User: A binder that covers a helical surface of mixed greasy and charged side chains has to bury the former without leaving the latter cut off from water and unpaired. How does that play out on the CZB domain-containing protein from Diaphorobacter aerolatus?

The target sequence, possibly a single domain, is: MQPSAAPVTGAVQSIAPAAAPIAGAIKESDQTAGGLDFTTAIQAHRNWKSRLSRYLADESDEKLDYRTICRDDQCLLGKWINGRGAAEFGHLPSFGELKVSHGQFHLAAGRIVQMHDEKHTQEANDQLRHGDYSRYSIKVMGLLSSLYVEVVDLQPKAA

The starting minibinder, 94 residues long, is: EEEEEEEEEEEEEEEESDASESRFRRIIREILEEQLARILRLLSGLSDRAKKLLKDVAQDLLEDFQEMAEESEDEEFKEAAKVFASALGDLISQ

The two are predicted to dock like this:
Amino acid sequence: MQPSAAPVTGAVQSIAPAAAPIAGAIKESDQTAGGLDFTTAIQAHRNWKSRLSRYLADESDEKLDYRTICRDDQCLLGKWINGRGAAEFGHLPSFGELKVSHGQFHLAAGRIVQMHDEKHTQEANDQLRHGDYSRYSIKVMGLLSSLYVEVVDLQPKAA
Amino acid sequence: EEEEEEEEEEEEEEEESDASESRFRRIIREILEEQLARILRLLSGLSDRAKKLLKDVAQDLLEDFQEMAEESEDEEFKEAAKVFASALGDLISQ
Repeated sequence: MQPSAAPVTGAVQSIAPAAAPIAGAIKESDQTAGGLDFTTAIQAHRNWKSRLSRYLADESDEKLDYRTICRDDQCLLGKWINGRGAAEFGHLPSFGELKVSHGQFHLAAGRIVQMHDEKHTQEANDQLRHGDYSRYSIKVMGLLSSLYVEVVDLQPKAA
Repeated sequence: EEEEEEEEEEEEEEEESDASESRFRRIIREILEEQLARILRLLSGLSDRAKKLLKDVAQDLLEDFQEMAEESEDEEFKEAAKVFASALGDLISQ
């Protein structure tokens, strides 16, 4: 049995009720990263492995559409990358790497869903664990973490 | 005279494909080690809220690393997973 204390208030419940109003707890008044709440973006991205695992096991009521999932411009992070993030941080090398890795992450996630929908679930599970999804998921999480710290460190703390 | 050429050529390429896949997994291990080490270092200097988020990221990466280590015969890889788990446990208890 998994540590049940985590699932009670876990990522799913924290994501759902906190999507709109959590801004107050996470510096809603700070427009520090061009309008991106890095905590929310990292949490959403962090949850992708669990979402895919449950979908592949047929333990999710969520209907995933691989054509939507493979697009990197529909999520909050993707909109930021293609908008204000590019304008304010596009000159940073880690931003460029994030943009590429994020796109590849979505393509890999979409391919996994497509494989499952086509009844190739064993191959989809293999890709989830050992394929491009793993590679780009790891890169995105590391790059988001680095950018998060860089943005915080670059914030003027004292005039 | 034309009958024996069906599928013997593909068997040799499968072994090279297995070697290439093994190198791909090694590359992923190196990326995981680098990102875990980076995040653990960042954790030492952050506010409580930022620490909580990065601890969760580190835990997810560690779970991926442990899954890959369980599927590997590389004992050095398996030991690295234990080292990272110990380091994260120490930081979580702070």

Expert: It depends on the shape and charge of individual side chains. All structures and effects described here are computational predictions, evaluated where the two proteins meet, rather than measurements. Each mutant is compared with the parent sequence, meaning the best design up to that point.

User: What does E67F do in the binder's second helix?

Expert: The starting design has no reliable placement on the target, so E67 has no identifiable partner. The substitution is expected to reduce affinity and is dropped. The added aromatic ring leaves the placement uncertain.

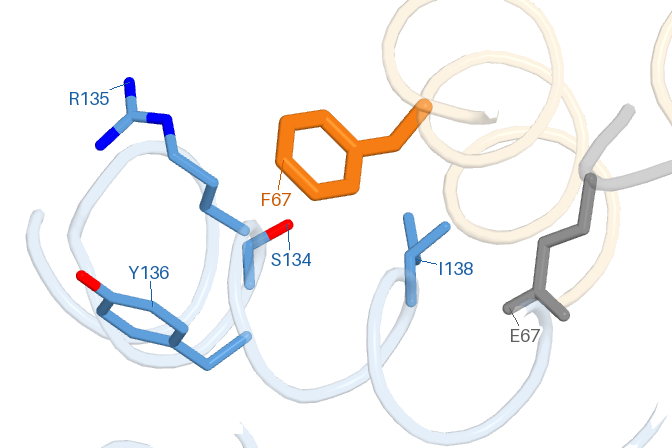
E67F in a tentative overlay, with the old side chain gray, the new one orange, and target S134, R135, Y136 and I138 blue. Dashes in these pictures mark polar contacts in a single prediction; some don't hold up in repeat predictions, and the text doesn't count them.

User: And I31F, in the first helix?

Expert: I31 likewise has no known contacts. This mutant is predicted to diminish binding and is set aside, with no dependable structure to say why.

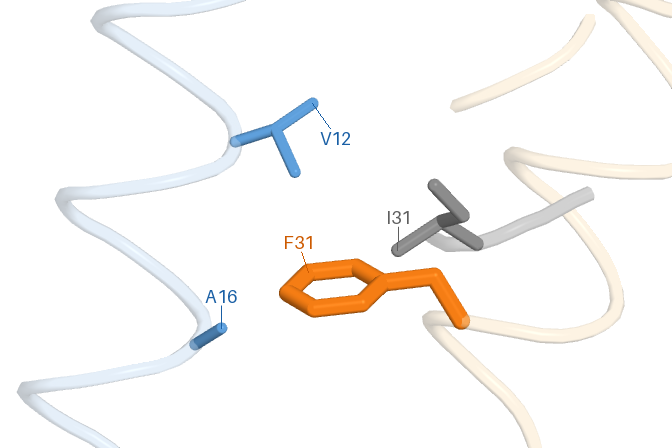
I31F, drawn with target V12 and A16.

User: What about A50G, in the second helix?

Expert: What A50 touches is also unresolved. Glycine is expected to reduce affinity, so alanine stays. Glycine tends to destabilize helices, which may matter, but the docking remains unclear.

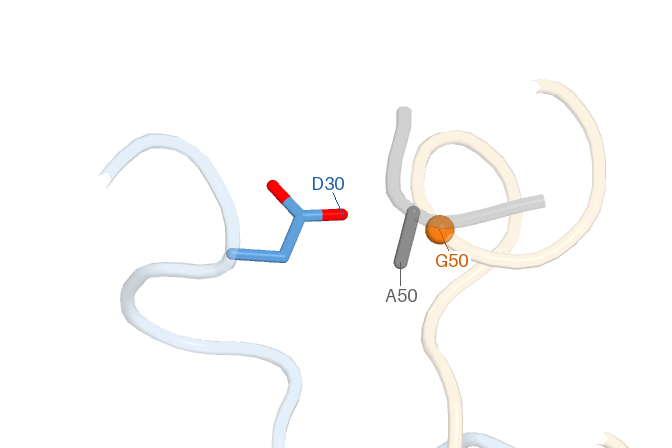
A50G, drawn with target D30.

User: How does L53E fare, a turn further on?

Expert: L53 cannot be assigned a partner in the parent sequence. Replacing it with an acid is predicted to diminish binding, and the mutant, still lacking a trustworthy placement, is discarded.

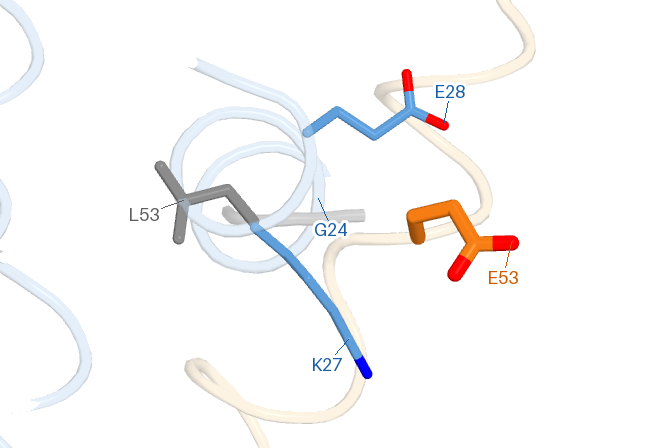
L53E, drawn with target G24, K27 and E28.

User: And L53Y?

Expert: Starting from the same unplaced leucine, tyrosine is also expected to reduce affinity and is not kept. No reliable contacts explain the result.

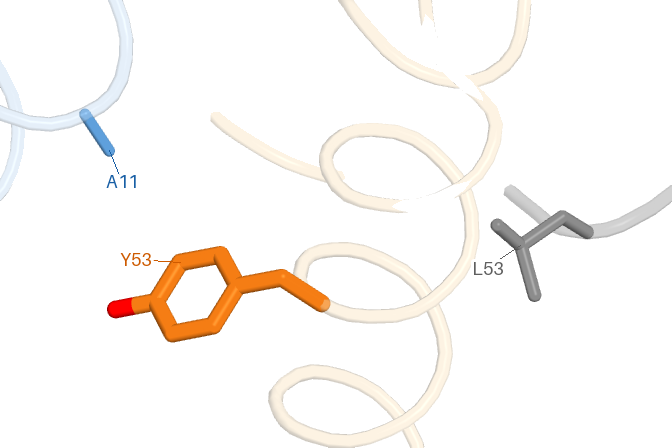
L53Y, drawn with target A11.

User: What happens with L61A, in the same helix?

Expert: L61 has no established contacts either. Trimming it is predicted to diminish binding, so the starting design remains the parent sequence. Lost nonpolar bulk could be responsible, though the complex is too uncertain to tell.

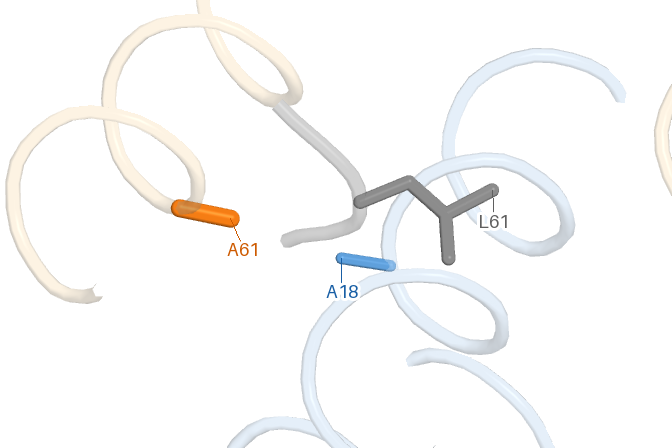
L61A, drawn with target A18.

User: What about Q35F, in the first helix?

Expert: Q35 has no defined partner. This substitution is expected to enhance affinity greatly, and it is carried forward. The binder now takes a definite position, with F35 against target G142. Glycine has no side chain, so it probably leaves a hollow in the target helix that a flat nonpolar ring covers better than a polar amide does.

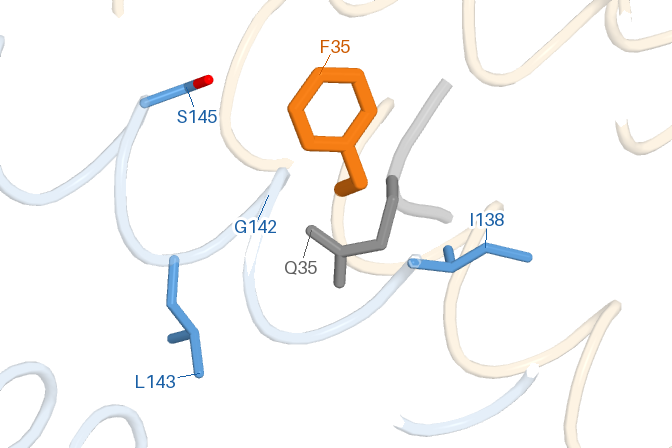
Q35F, drawn with target I138, G142, L143 and S145.

User: How does F35I compare?

Expert: It replaces the ring lying on target G142. The mutant is predicted to diminish binding, so phenylalanine stays. I35 reaches target I138 and G142, but binder L32 loses its packing on target I138, and binder R38 its packing on target S146. R38 gains a salt bridge to target E97, while binder E34 comes close to that same acid. The smaller, branched side chain may therefore disturb nearby packing and introduce some repulsion.

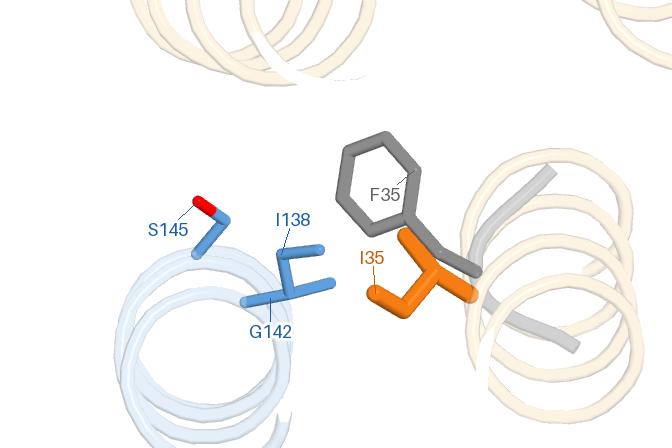
F35I, drawn with target I138, G142 and S145.

User: What does L53I/E67S do?

Expert: In the parent sequence, L53 rests against target I42 and Y148, and E67 forms a salt bridge with target K49. The pair is expected to reduce affinity and is dropped. I53 keeps only Y148, and S67 makes no lasting contact. Either the lost packing or the lost charge pair could be the cause.

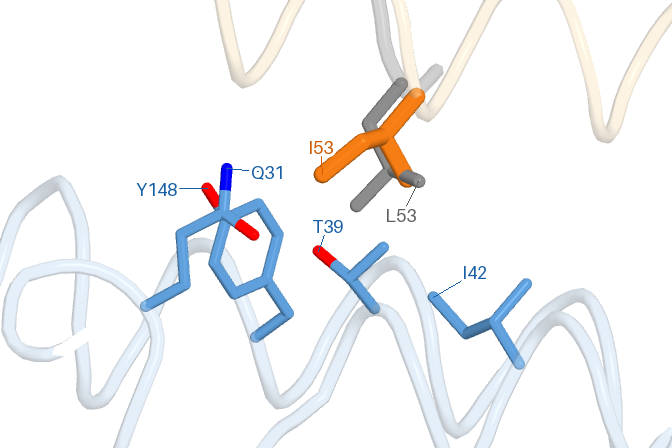
L53I, drawn with target Q31, T39, I42 and Y148.

User: And V57A, in the second helix?

Expert: V57 sits against target I42 and M141. Alanine is predicted to diminish binding sharply, so valine is retained. The mutant can no longer be placed reliably, which suggests that valine's methyl groups fill a nonpolar space that helps seat this helix.

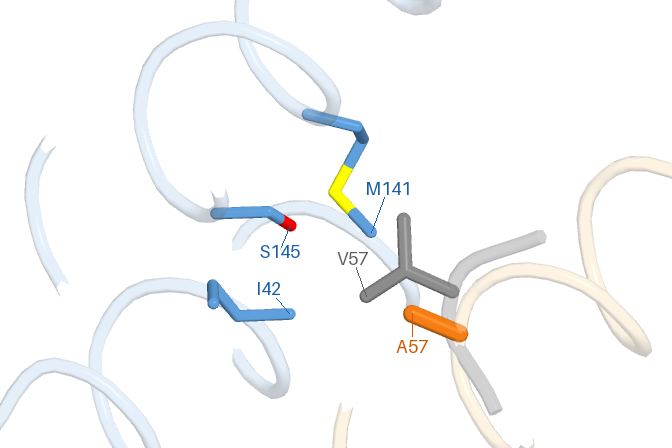
V57A laid onto the parent sequence's pose, with target I42, M141 and S145.

User: What about R38K, in the first helix?

Expert: R38 packs against target S146 and hydrogen-bonds to it. Lysine is predicted to boost binding and joins the parent sequence. It keeps the packing but loses the hydrogen bond, so these contacts do not explain the gain. A slimmer positive side chain may simply fit more easily.

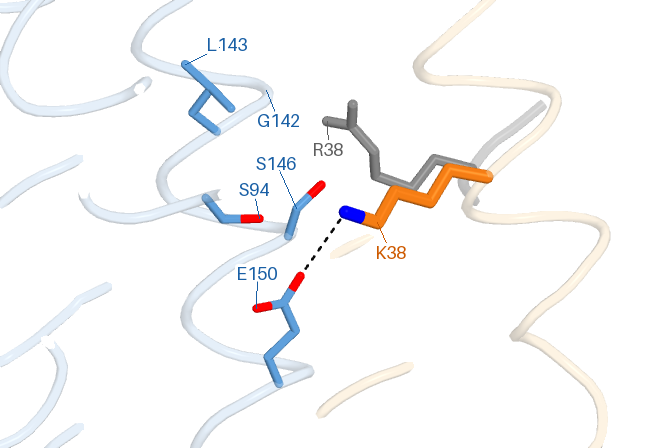
R38K, drawn with target S94, G142, L143, S146 and E150.

User: How does I27R/E71Q fare?

Expert: I27, in the first helix, touches target R135. E71, in the second, forms a salt bridge with target R129 and both hydrogen-bonds to and packs against target H130. Together the substitutions are expected to enhance affinity substantially, and both are carried forward.

R27 lies along target E97 and forms a salt bridge with it, while Q71 keeps only the packing on H130. The binder also shifts: its E21 pairs with target R135, and its F24 moves from target H130, G131 and S134 onto R135 and Y136. Better charge matching along the first helix is a plausible reason, but neither substitution can be credited alone.

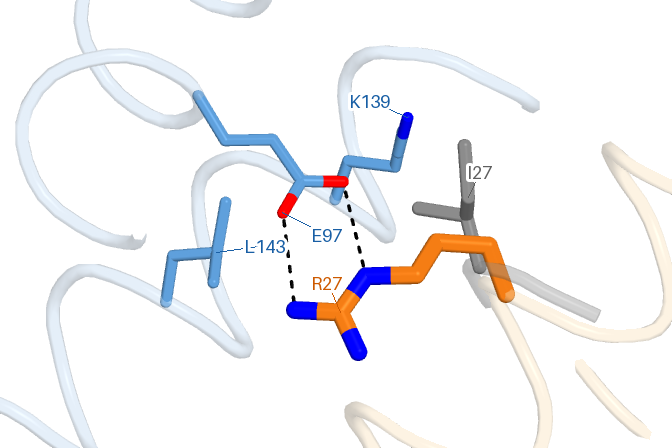
I27R with the old binder laid onto the new pose, showing target E97, K139 and L143.

User: What does F77M do, in the third helix?

Expert: F77 has no persistent contact with the target. Predicted affinity is essentially unchanged, and the parent sequence keeps phenylalanine. M77 makes no steady contact either, which probably explains the indifference. Elsewhere, binder I28 and L61 pick up target R135 and M141 respectively, while binder M68 loses target I138.

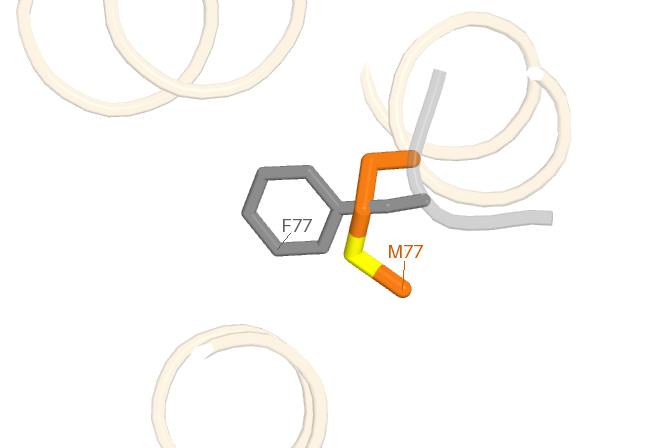
F77M, with no target residue near enough to draw.

User: And D60E/L61F, in the second helix?

Expert: D60 forms a salt bridge with target R46, and L61 leans on target I138. This mutant is expected to reduce affinity severely and is discarded. It has no dependable docking position. Both substitutions preserve chemical character while adding size, so crowding is a reasonable guess, though either could be responsible.

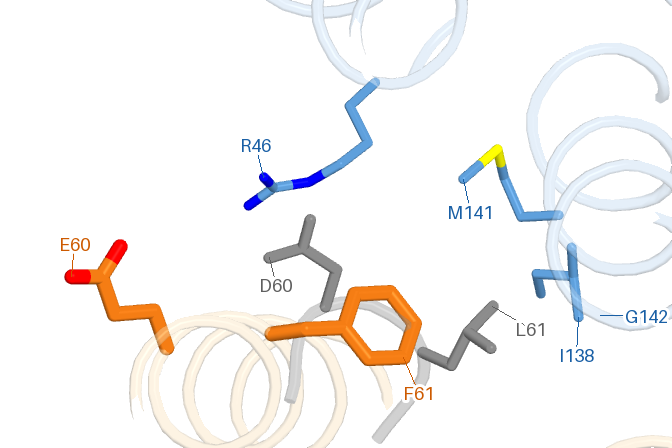
D60E/L61F laid onto the parent sequence's pose, with target R46, I138, M141 and G142.

User: What about L32F, in the first helix?

Expert: L32 also touches target I138. Phenylalanine here is predicted to diminish binding, so leucine stays. F32 finds no stable partner on the target, and binder E67 loses its contact with target H130. The rigid ring probably fits poorly in the space that leucine occupies.

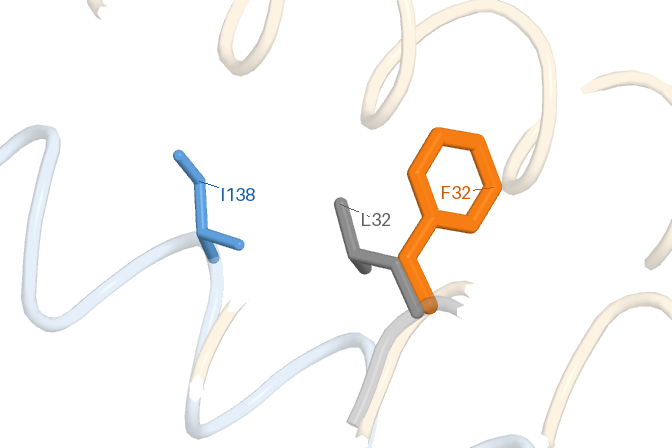
L32F, drawn with target I138.

User: How does L53F/S72Y fare?

Expert: L53 now lies against target T39 and I42, while S72, in a loop, has no consistent contact. The pair is expected to reduce affinity markedly and is not kept. F53 adds contacts with target F38, S145 and Y148, and Y72 touches target H130 and hydrogen-bonds to the backbone of target R129. However, the binder shifts, breaking the salt bridge from its E21 to target R135 and pulling its F24 off target Y136 and K139 and onto H130. The added bulk seems to buy local contacts at the expense of the overall fit, although the two substitutions cannot be separated.

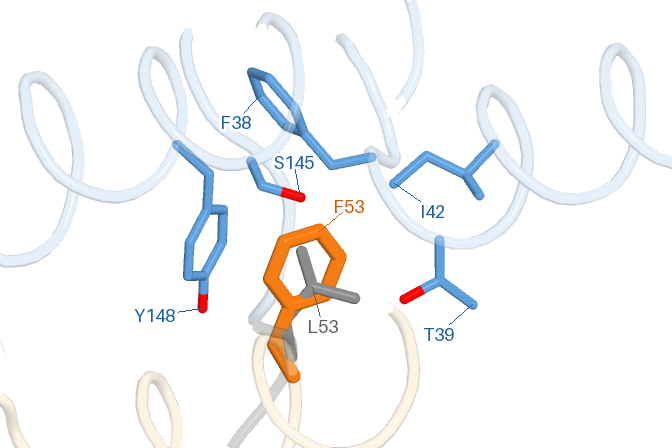
L53F with the old binder laid onto the new pose, showing target F38, T39, I42, S145 and Y148.

User: Which design comes out best overall?

Expert: The one carrying I27R/Q35F/R38K/E71Q, a combination predicted to boost binding greatly over the start, with a confidently modelled interface.

Its sequence is: EEEEEEEEEEEEEEEESDASESRFRRRIREILEEFLAKILRLLSGLSDRAKKLLKDVAQDLLEDFQEMAEQSEDEEFKEAAKVFASALGDLISQ

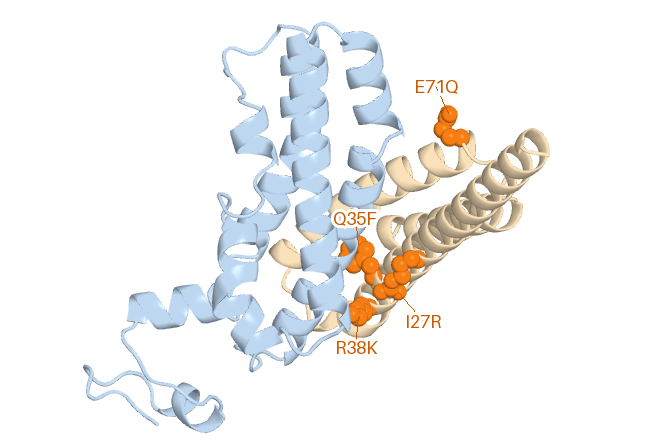
The whole complex, with the target pale blue, the binder pale orange, and the I27R/Q35F/R38K/E71Q side chains as orange spheres.

User: So what does this target want from a binder?

Expert: The predictions favor two helices presenting a closely fitted nonpolar core. On the first, they favor an aromatic ring at binder position 35, which initially covers target G142 and ends up against S145 and S146. Binder F24, I28, I31 and L32 cover the neighboring target stretch from R135 to L143. On the second helix, they favor medium-sized aliphatic side chains: L53 on target T39 and I42, V57 on target M141, and L61 on target I138.

Around that core, the favored design matches charges, pairing binder E21, R27, K38 and D60 with target R135, E97, E150 and R46 respectively, while its neutral Q71 rests on target H130.

The predictions argue against shrinking binder V57, putting isoleucine at 35, or putting phenylalanine at 32. Less certainly, since the evidence comes from paired substitutions, they discourage extra bulk at 60 and 61 or at 53 and 72. They favor keeping both helices seated over adding contacts at any one spot.